The target is an ODP domain-containing protein from Nitrososphaeria.

Target sequence: MSTGRRKFKFIMTPHVHHWDSMMIFEETTKSLFTSDLFIQPGDNKPVSSDDLSESMVKLYQAVGIFASEQPVRQTVQRLARLKPEMVYPMHGSCFDSSMFPKYEDALMKNQFAFTNMLLGQKLEVS

Starting nanobody, numbered sequentially along the chain: QVQLVESGGGLVQAEGSLRLSCLVSGDIDDDAIMGWYRQAPGKQREFVARIDDEGKTIYADSVRGRFTISKDNSKKTLYLQMGSLQPEDTAVYYCRLLDDDDYWGQGTQVTVSS

Co-folded model of the target and the binder:
């Protein structure tokens, strides 16, 4: 029996959502393990070609695990250049490379960070 | 540093064809990803197509089989060949280049009349 050696790349993802967060990229299968990034609610299929990006954004808006959009958006752009074939979030459905642009775009164009709520009306007056 | 200029938009009748071009100026990373996005009036921007440095392509479901993304590295130009155009394809089309930074063009208007 022959076993191959898998290669893992650890990706530092500060503030996504912890300041010392990281993700894992397995280089042979191009599998990306994204922890709290790309999670969606519900008990969906293990792998889905359905667009769950709106559900993902609504979950982040409801739970508020990200302080700011900018580190998340910068991280997603870095992840895109890894050309992942499969993405495995900690919760929800996994998805393939054909779906990645939809989830990326949802994070790039929507507000989901909790700092706007924490800053309140004083930020809006100024 | 990097600038993107789209051209080739215009008015076309349904079932017609149009070819968009995006001229890239400046230095580009070898592994840059390029793509097209579009924004219809009153709607959020959406992904259309992308091509990587190895020539692999990804298309939105709504354009698969009708649109073709390609590039000419010698001319530093990205193309979007749009066929079987429908009124719902009406939008401003944006060229995107992602390397260490995220670059966008100014957009070109495509209008498909019924």
């Amino acid at each position: 029996m022959s076993t191959g050696r898998r290669k893992f790349k650890f990706i530092m993802t500060p503030h996504v959502h912890h300041w010392d967060s990281m993700m894992i990229f397995e280089e042979t299968t191009k599998s990306l393990f994204t922890s709290d990034l790309f999670i969606q609610p519900g008990d969906n299929k293990p792998v889905s070609s359905d667009d769950l990006s709106e559900s993902m954004v609504k979950l982040y808006q409801a739970v508020g695990i990200f302080a700011s959009e900018q580190p998340v958006r910068q991280t997603v752009q870095r992840l895109a250049r890894l050309k992942p074939e499969m993405v495995y979030p900690m919760h929800g459905s996994c998805f393939d490379s054909s779906m990645f642009p939809k989830y990326e775009d949802a994070l790039m164009k929507n507000q989901f960070a909790f700092t706007n709520m924490l800053l309140g009306q004083k930020l809006e007056v100024s | 540093q990097v600038q993107l200029v789209e051209s080739g938009g215009g008015l076309v009748q349904a079932e017609g064809s149009l070819r968009l071009s995006c001229l890239v100026s400046g230095d580009i990373d070898d592994d840059a990803i390029m793509g097209w996005y579009r924004q219809a009036p009153g709607k959020q921007r959406e992904f259309v197509a992308r091509i990587d440095d190895e020539g692999k392509t990804i298309y939105a479901d709504s354009v698969r089989g009708r649109f073709t993304i390609s590039k000419d590295n010698s001319k530093k130009t990205l193309y979007l060949q749009m066929g079987s155009l429908q009124p719902e394809d009406t939008a401003v089309y944006y060229c995107r280049l992602l390397d260490d930074d995220d670059y966008w063009g100014q957009g070109t208007q495509v209008t498909v009349s019924s």

All structures and binding outcomes described here are computed predictions, not assay measurements.

The first variant carries D99W in the binder's CDR3, where the aspartate makes a backbone hydrogen bond to target R81. The substitution is predicted to disfavor binding. No reliable pose emerges, perhaps because the bulky indole is hard to accommodate in this loop. The starting design remains the parent, the best design so far and the basis of the next variant.

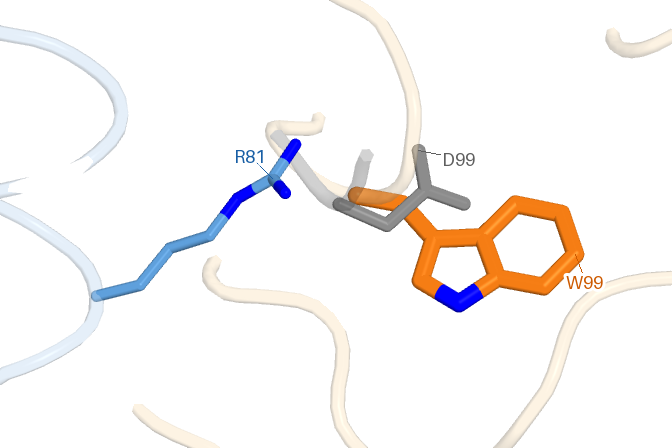
D99W is shown beside target R81, with the old side chain in gray, the new one in orange and the target in blue. In every panel, a dashed line is a polar contact in that particular model; the text follows the consensus of the predictions, so the two can differ.

L98T replaces a CDR3 leucine that rests against target Q77 and R81. When it is modeled, the complex is destabilized. The binder cannot be placed with confidence, and leucine is kept. Threonine is shorter and branches close to the backbone, so it may fail to reach the target helix.

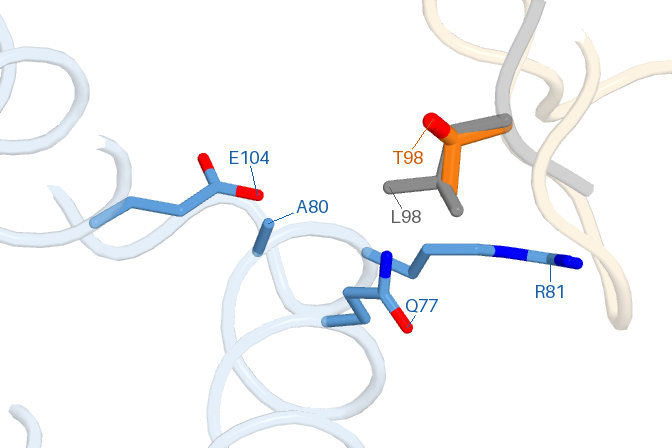
L98T is shown with target Q77, A80, R81 and E104.

The next variant combines D29A, L98N and D101N. In the parent, D29 forms a salt bridge with target R81, L98 lies against target Q77 and R81, and D101 has no persistent partner. In short, the prediction is much better, and this variant becomes the parent. Neither A29 nor N101 holds a steady contact, while N98 preserves the packing and adds a hydrogen bond to the backbone of target Q77. That bond is a plausible contributor, but this comparison cannot separate the three substitutions.

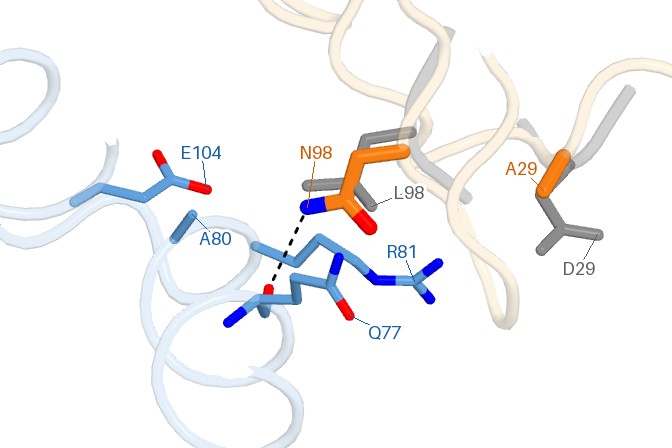
L98N and D29A are shown with target Q77, A80, R81 and E104.

I58V shortens a CDR2 side chain that touches target S97, S98 and P101. According to the model, it probably impairs recognition, so isoleucine stays. Valine retains contact only with target S98, suggesting that isoleucine's extra carbon helps span this helical patch.

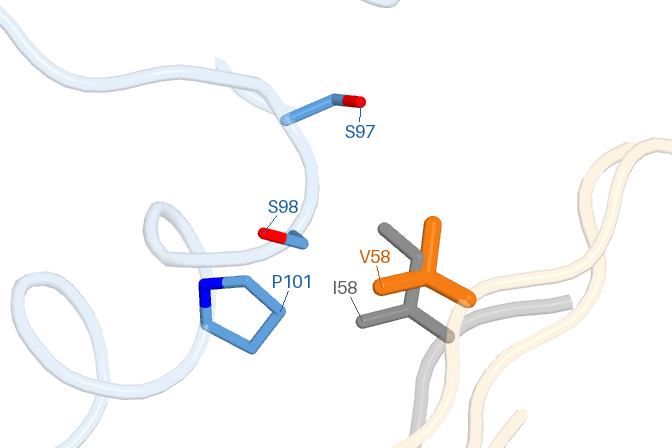
I58V is shown with target S97, S98 and P101.

E54W replaces a CDR2 glutamate that forms a salt bridge with target K83. Predicted binding is looser than the parent's, and the variant is set aside. Tryptophan lies against target K30 and K83, but this packing apparently does not repay the loss of a negative charge near the lysines.

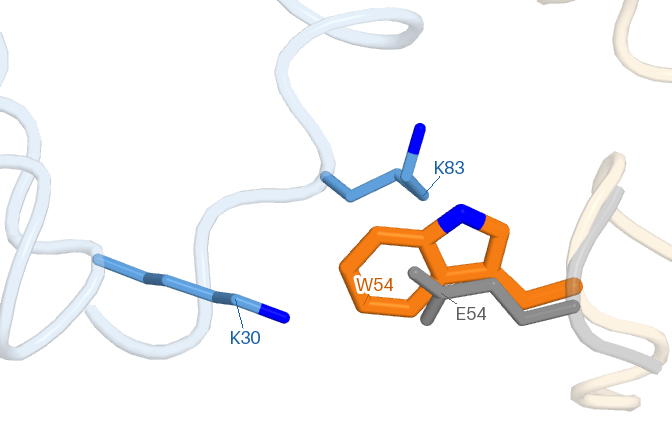
E54W is shown with target K30 and K83.

M34L alters a CDR1 residue with no lasting contact to the target. The substitution is predicted to favor binding and joins the parent. Leucine makes no steady contact either. Elsewhere, binder R50 gains a salt bridge with target E104, while hydrogen bonds from binder K56 and D99 to target S97 and R81, respectively, disappear. Internal repacking may shift the binding loops, though the contacts do not clearly explain the gain.

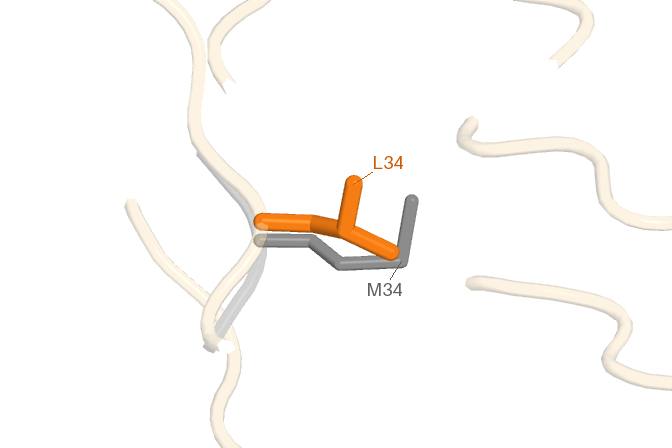
M34L is shown with no target residue near enough to draw.

D53G removes a CDR2 carboxylate that pairs with target K83. The modeled complex is strongly destabilized, and aspartate is retained. The variant has no dependable pose. Losing the salt bridge is a likely cause, and glycine may also make the loop too flexible.

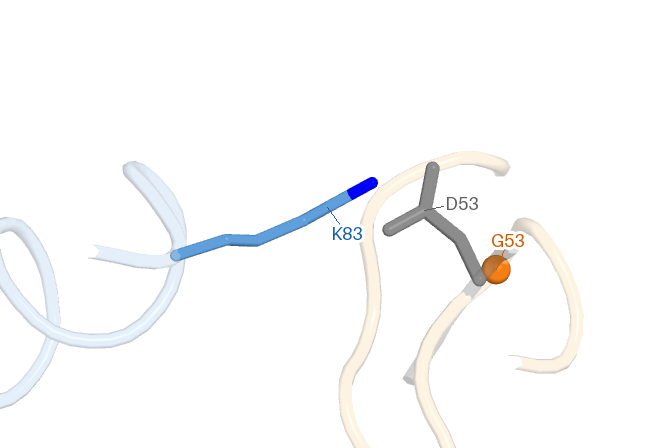
D53G is shown with target K83.

I58S puts a small polar residue where the parent's isoleucine covers target S97, S98 and P101. The computed verdict is much worse, and the parent stands. Serine only grazes those residues, although binder D102 gains a hydrogen bond to target Q77. Together with valine, it suggests that the penalty grows as nonpolar surface is removed.

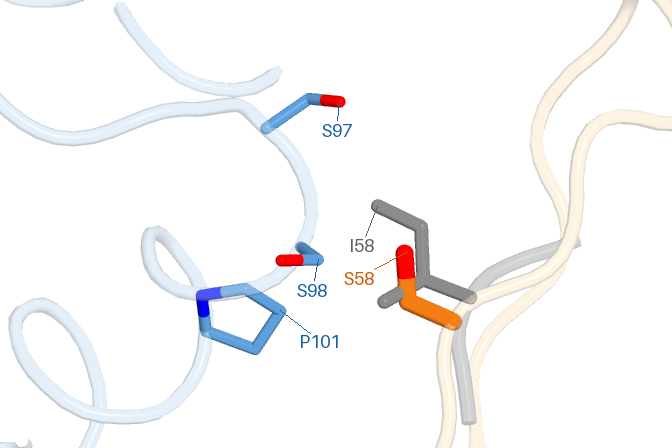
I58S is shown with target S97, S98 and P101.

D31E, N98F and D102N are made together. Binder D31 packs against target R81 and forms a salt bridge with it, binder N98 packs and hydrogen bonds with target Q77 and R81, and binder D102 touches target Q77 and M108. The model indicates that the combination probably impairs recognition severely, so it is discarded. No trustworthy pose is found. Phenylalanine cannot reproduce asparagine's side-chain hydrogen bonds, but any of the substitutions could contribute.

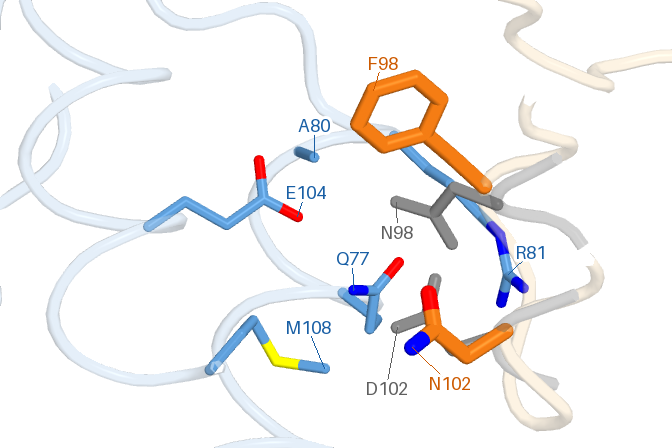
N98F and D102N are shown with target Q77, A80, R81, E104 and M108.

Another variant combines D52E, D100T and D102Q. In the parent, D52 rests on target K83, D100 forms a salt bridge with target R81, and D102 meets target Q77 and M108. This variant is expected to bind more loosely than the parent and is dropped. Binder E52 still meets target K83, T100 only brushes target R81, and Q102 keeps only target Q77. Some contacts appear elsewhere, but binder R45 loses its salt bridge to target D105, and binder N98 loses some packing and hydrogen bonding. The lost charge pairs may matter, though no single substitution can be blamed.

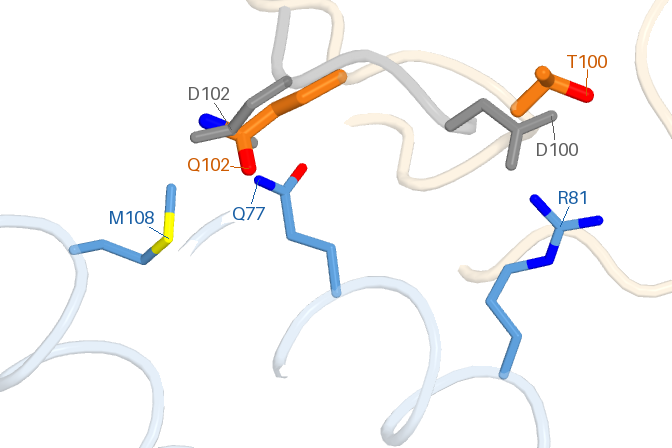
D102Q and D100T are shown with target Q77, R81 and M108.

N98L restores the original leucine, replacing an asparagine that packs against target Q77 and R81 and hydrogen bonds to both. The reversion is predicted to disfavor binding strongly, and asparagine stays. No convincing pose remains. Because the two side chains are similar in size, this isolated substitution suggests that the amide's hydrogen bonds matter, and that L98N contributed to the earlier gain.

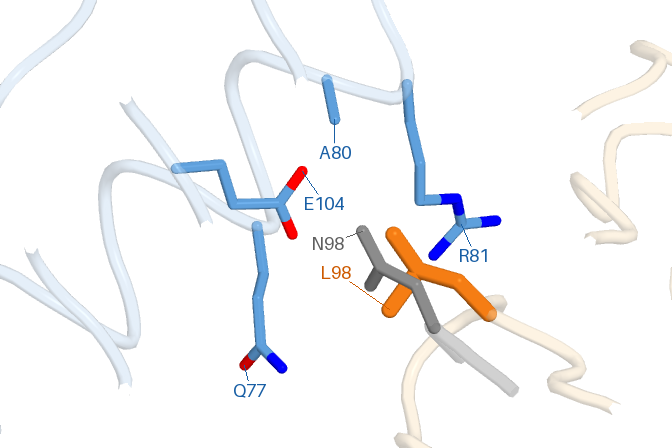
N98L is shown with target Q77, A80, R81 and E104.

N101D is also a reversion, at a CDR3 residue that now makes a backbone hydrogen bond to target Q77. When it is modeled, the complex is essentially unaffected, and the parent keeps N101. Aspartate makes the same bond, and binder D99 regains its backbone hydrogen bond to target R81. A contact involving the backbone plausibly tolerates either of these similarly shaped residues.

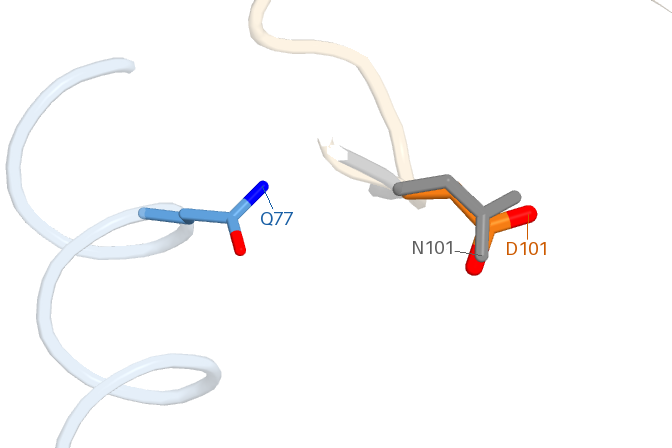
N101D is shown with target Q77.

I58P introduces proline in place of the isoleucine lying across target S97, S98 and P101. Put briefly, the prediction is far worse, and the variant is rejected. Its placement on the target is uncertain. Proline has less reach, restricts the backbone and lacks an amide hydrogen, so it may disturb both packing and local structure.

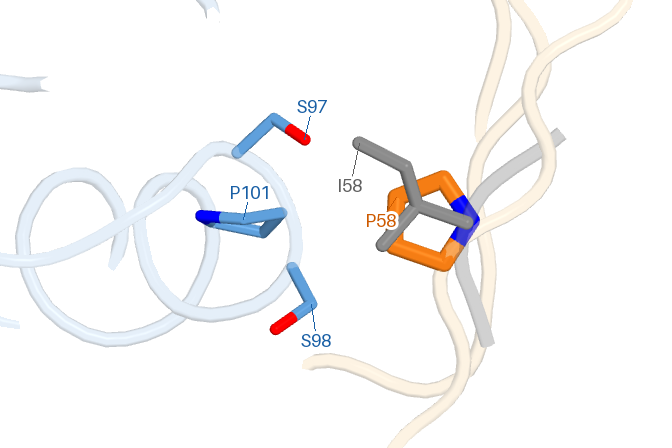
I58P is shown with target S97, S98 and P101.

R50W replaces a CDR2 arginine that touches target P101 and forms a salt bridge with target E104. According to the model, it probably enhances recognition, and the variant becomes the parent. Tryptophan packs against target A80, F100, P101 and E104. Its broad ring appears to cover this partly nonpolar surface well enough to outweigh the lost salt bridge.

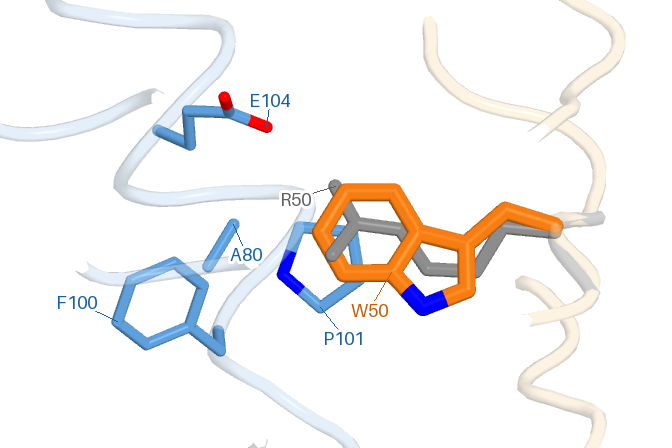
R50W is shown with target A80, F100, P101 and E104.

R96Q neutralizes a CDR3 arginine that pairs with target E104. Predicted binding is far looser than the parent's, so arginine is kept. No well-defined pose is obtained. With tryptophan at binder position 50, the substitution probably leaves target E104 at the interface without a compensating positive charge.

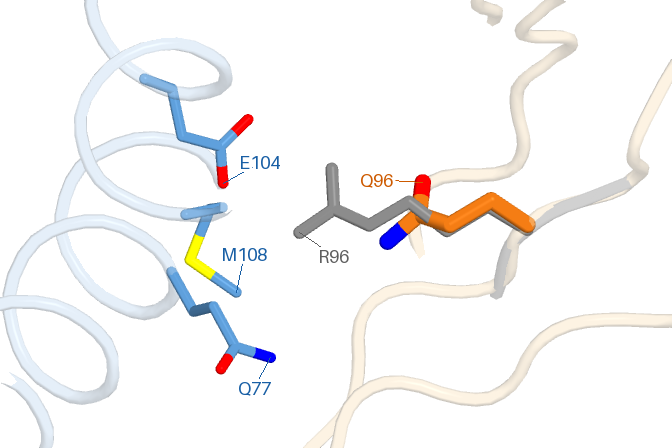
R96Q is overlaid on the parent's pose, with target Q77, E104 and M108.

I33L changes the branching of a CDR1 side chain that sits against target A80 and R81. The substitution is predicted to disfavor binding and is not adopted. Leucine touches the same residues, while binder E54 exchanges packing against target K83 for a salt bridge. These contacts do not explain the loss, which may reflect a subtler difference in fit.

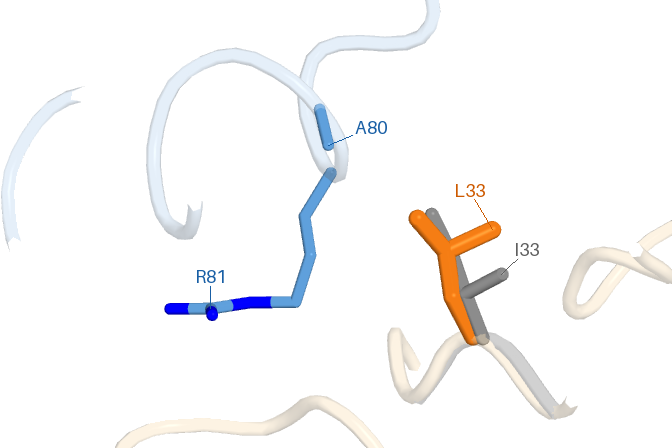
I33L is shown with target A80 and R81.

D102I places a hydrophobic residue where a CDR3 aspartate leans on target Q77. The modeled complex is destabilized, and aspartate stays. Isoleucine keeps that contact, and binder E54 forms salt bridges with target K30 and K83. However, binder Y37 loses its packing against target D105, and binder Q44 its hydrogen bond to target N110. The binder may have shifted at the expense of its framework contacts.

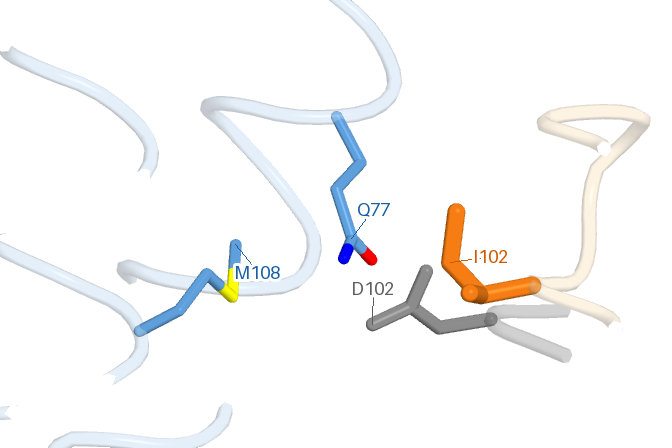
D102I is shown with target Q77 and M108.

D99N removes the charge from a CDR3 aspartate that now only grazes target R81. In a word, the prediction is neutral, and the parent is unchanged. Asparagine makes a backbone hydrogen bond to target R81, while binder N98 loses a hydrogen bond to target Q77. Taken with D99W, this suggests that size matters more than charge here.

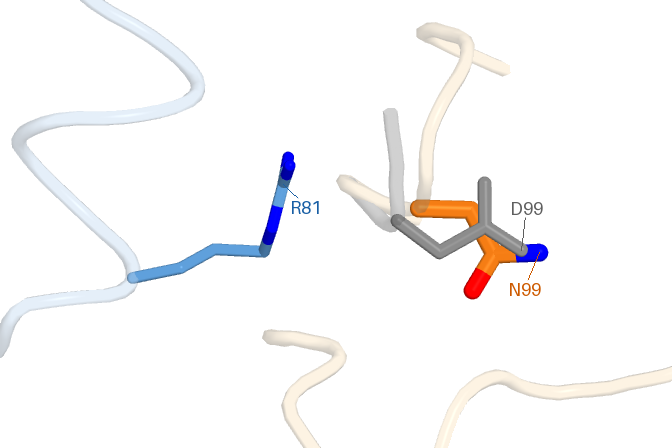
D99N is shown with target R81.

The best design overall carries D29A, M34L, R50W, L98N and D101N. Its interface is modeled with confidence, and it is predicted to bind far better than the starting nanobody.

Final sequence: QVQLVESGGGLVQAEGSLRLSCLVSGDIADDAILGWYRQAPGKQREFVAWIDDEGKTIYADSVRGRFTISKDNSKKTLYLQMGSLQPEDTAVYYCRLNDDNDYWGQGTQVTVSS

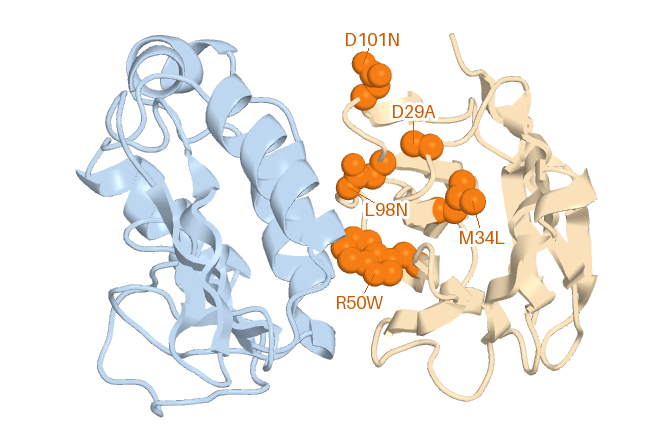
The whole final complex is shown with the target in pale blue, the binder in pale orange and the side chains that differ from the start as orange spheres.

For this target, the predictions favor a binder that combines well-fitted packing with specific polar partners. Binder position 98 does best with asparagine, which hydrogen bonds to target Q77 and R81. Tryptophan at binder position 50 covers target A80, F100, P101 and E104. Isoleucine is preferred at binder position 58, against target S97, S98 and P101, and at position 33, against target A80 and R81. Leucine at binder position 34 seems to help indirectly.

Among the charge pairs, binder R96 with target E104 and binder D53 with target K83 have the strongest support, and glutamate is preferred to tryptophan at binder position 54. Binder D31 and D100 pair with target R81 and are reasonable to preserve, although neither is varied alone. The binder's framework residues Y37, Q44, R45 and F47 also make contact but remain untested. Binder positions 99 and 101 accept either aspartate or asparagine. In the binder, the predictions argue against removing the charges at 53 and 96, placing a smaller residue or proline at 58, using leucine or threonine at 98, and adding hydrophobic bulk at 54, 99 or 102.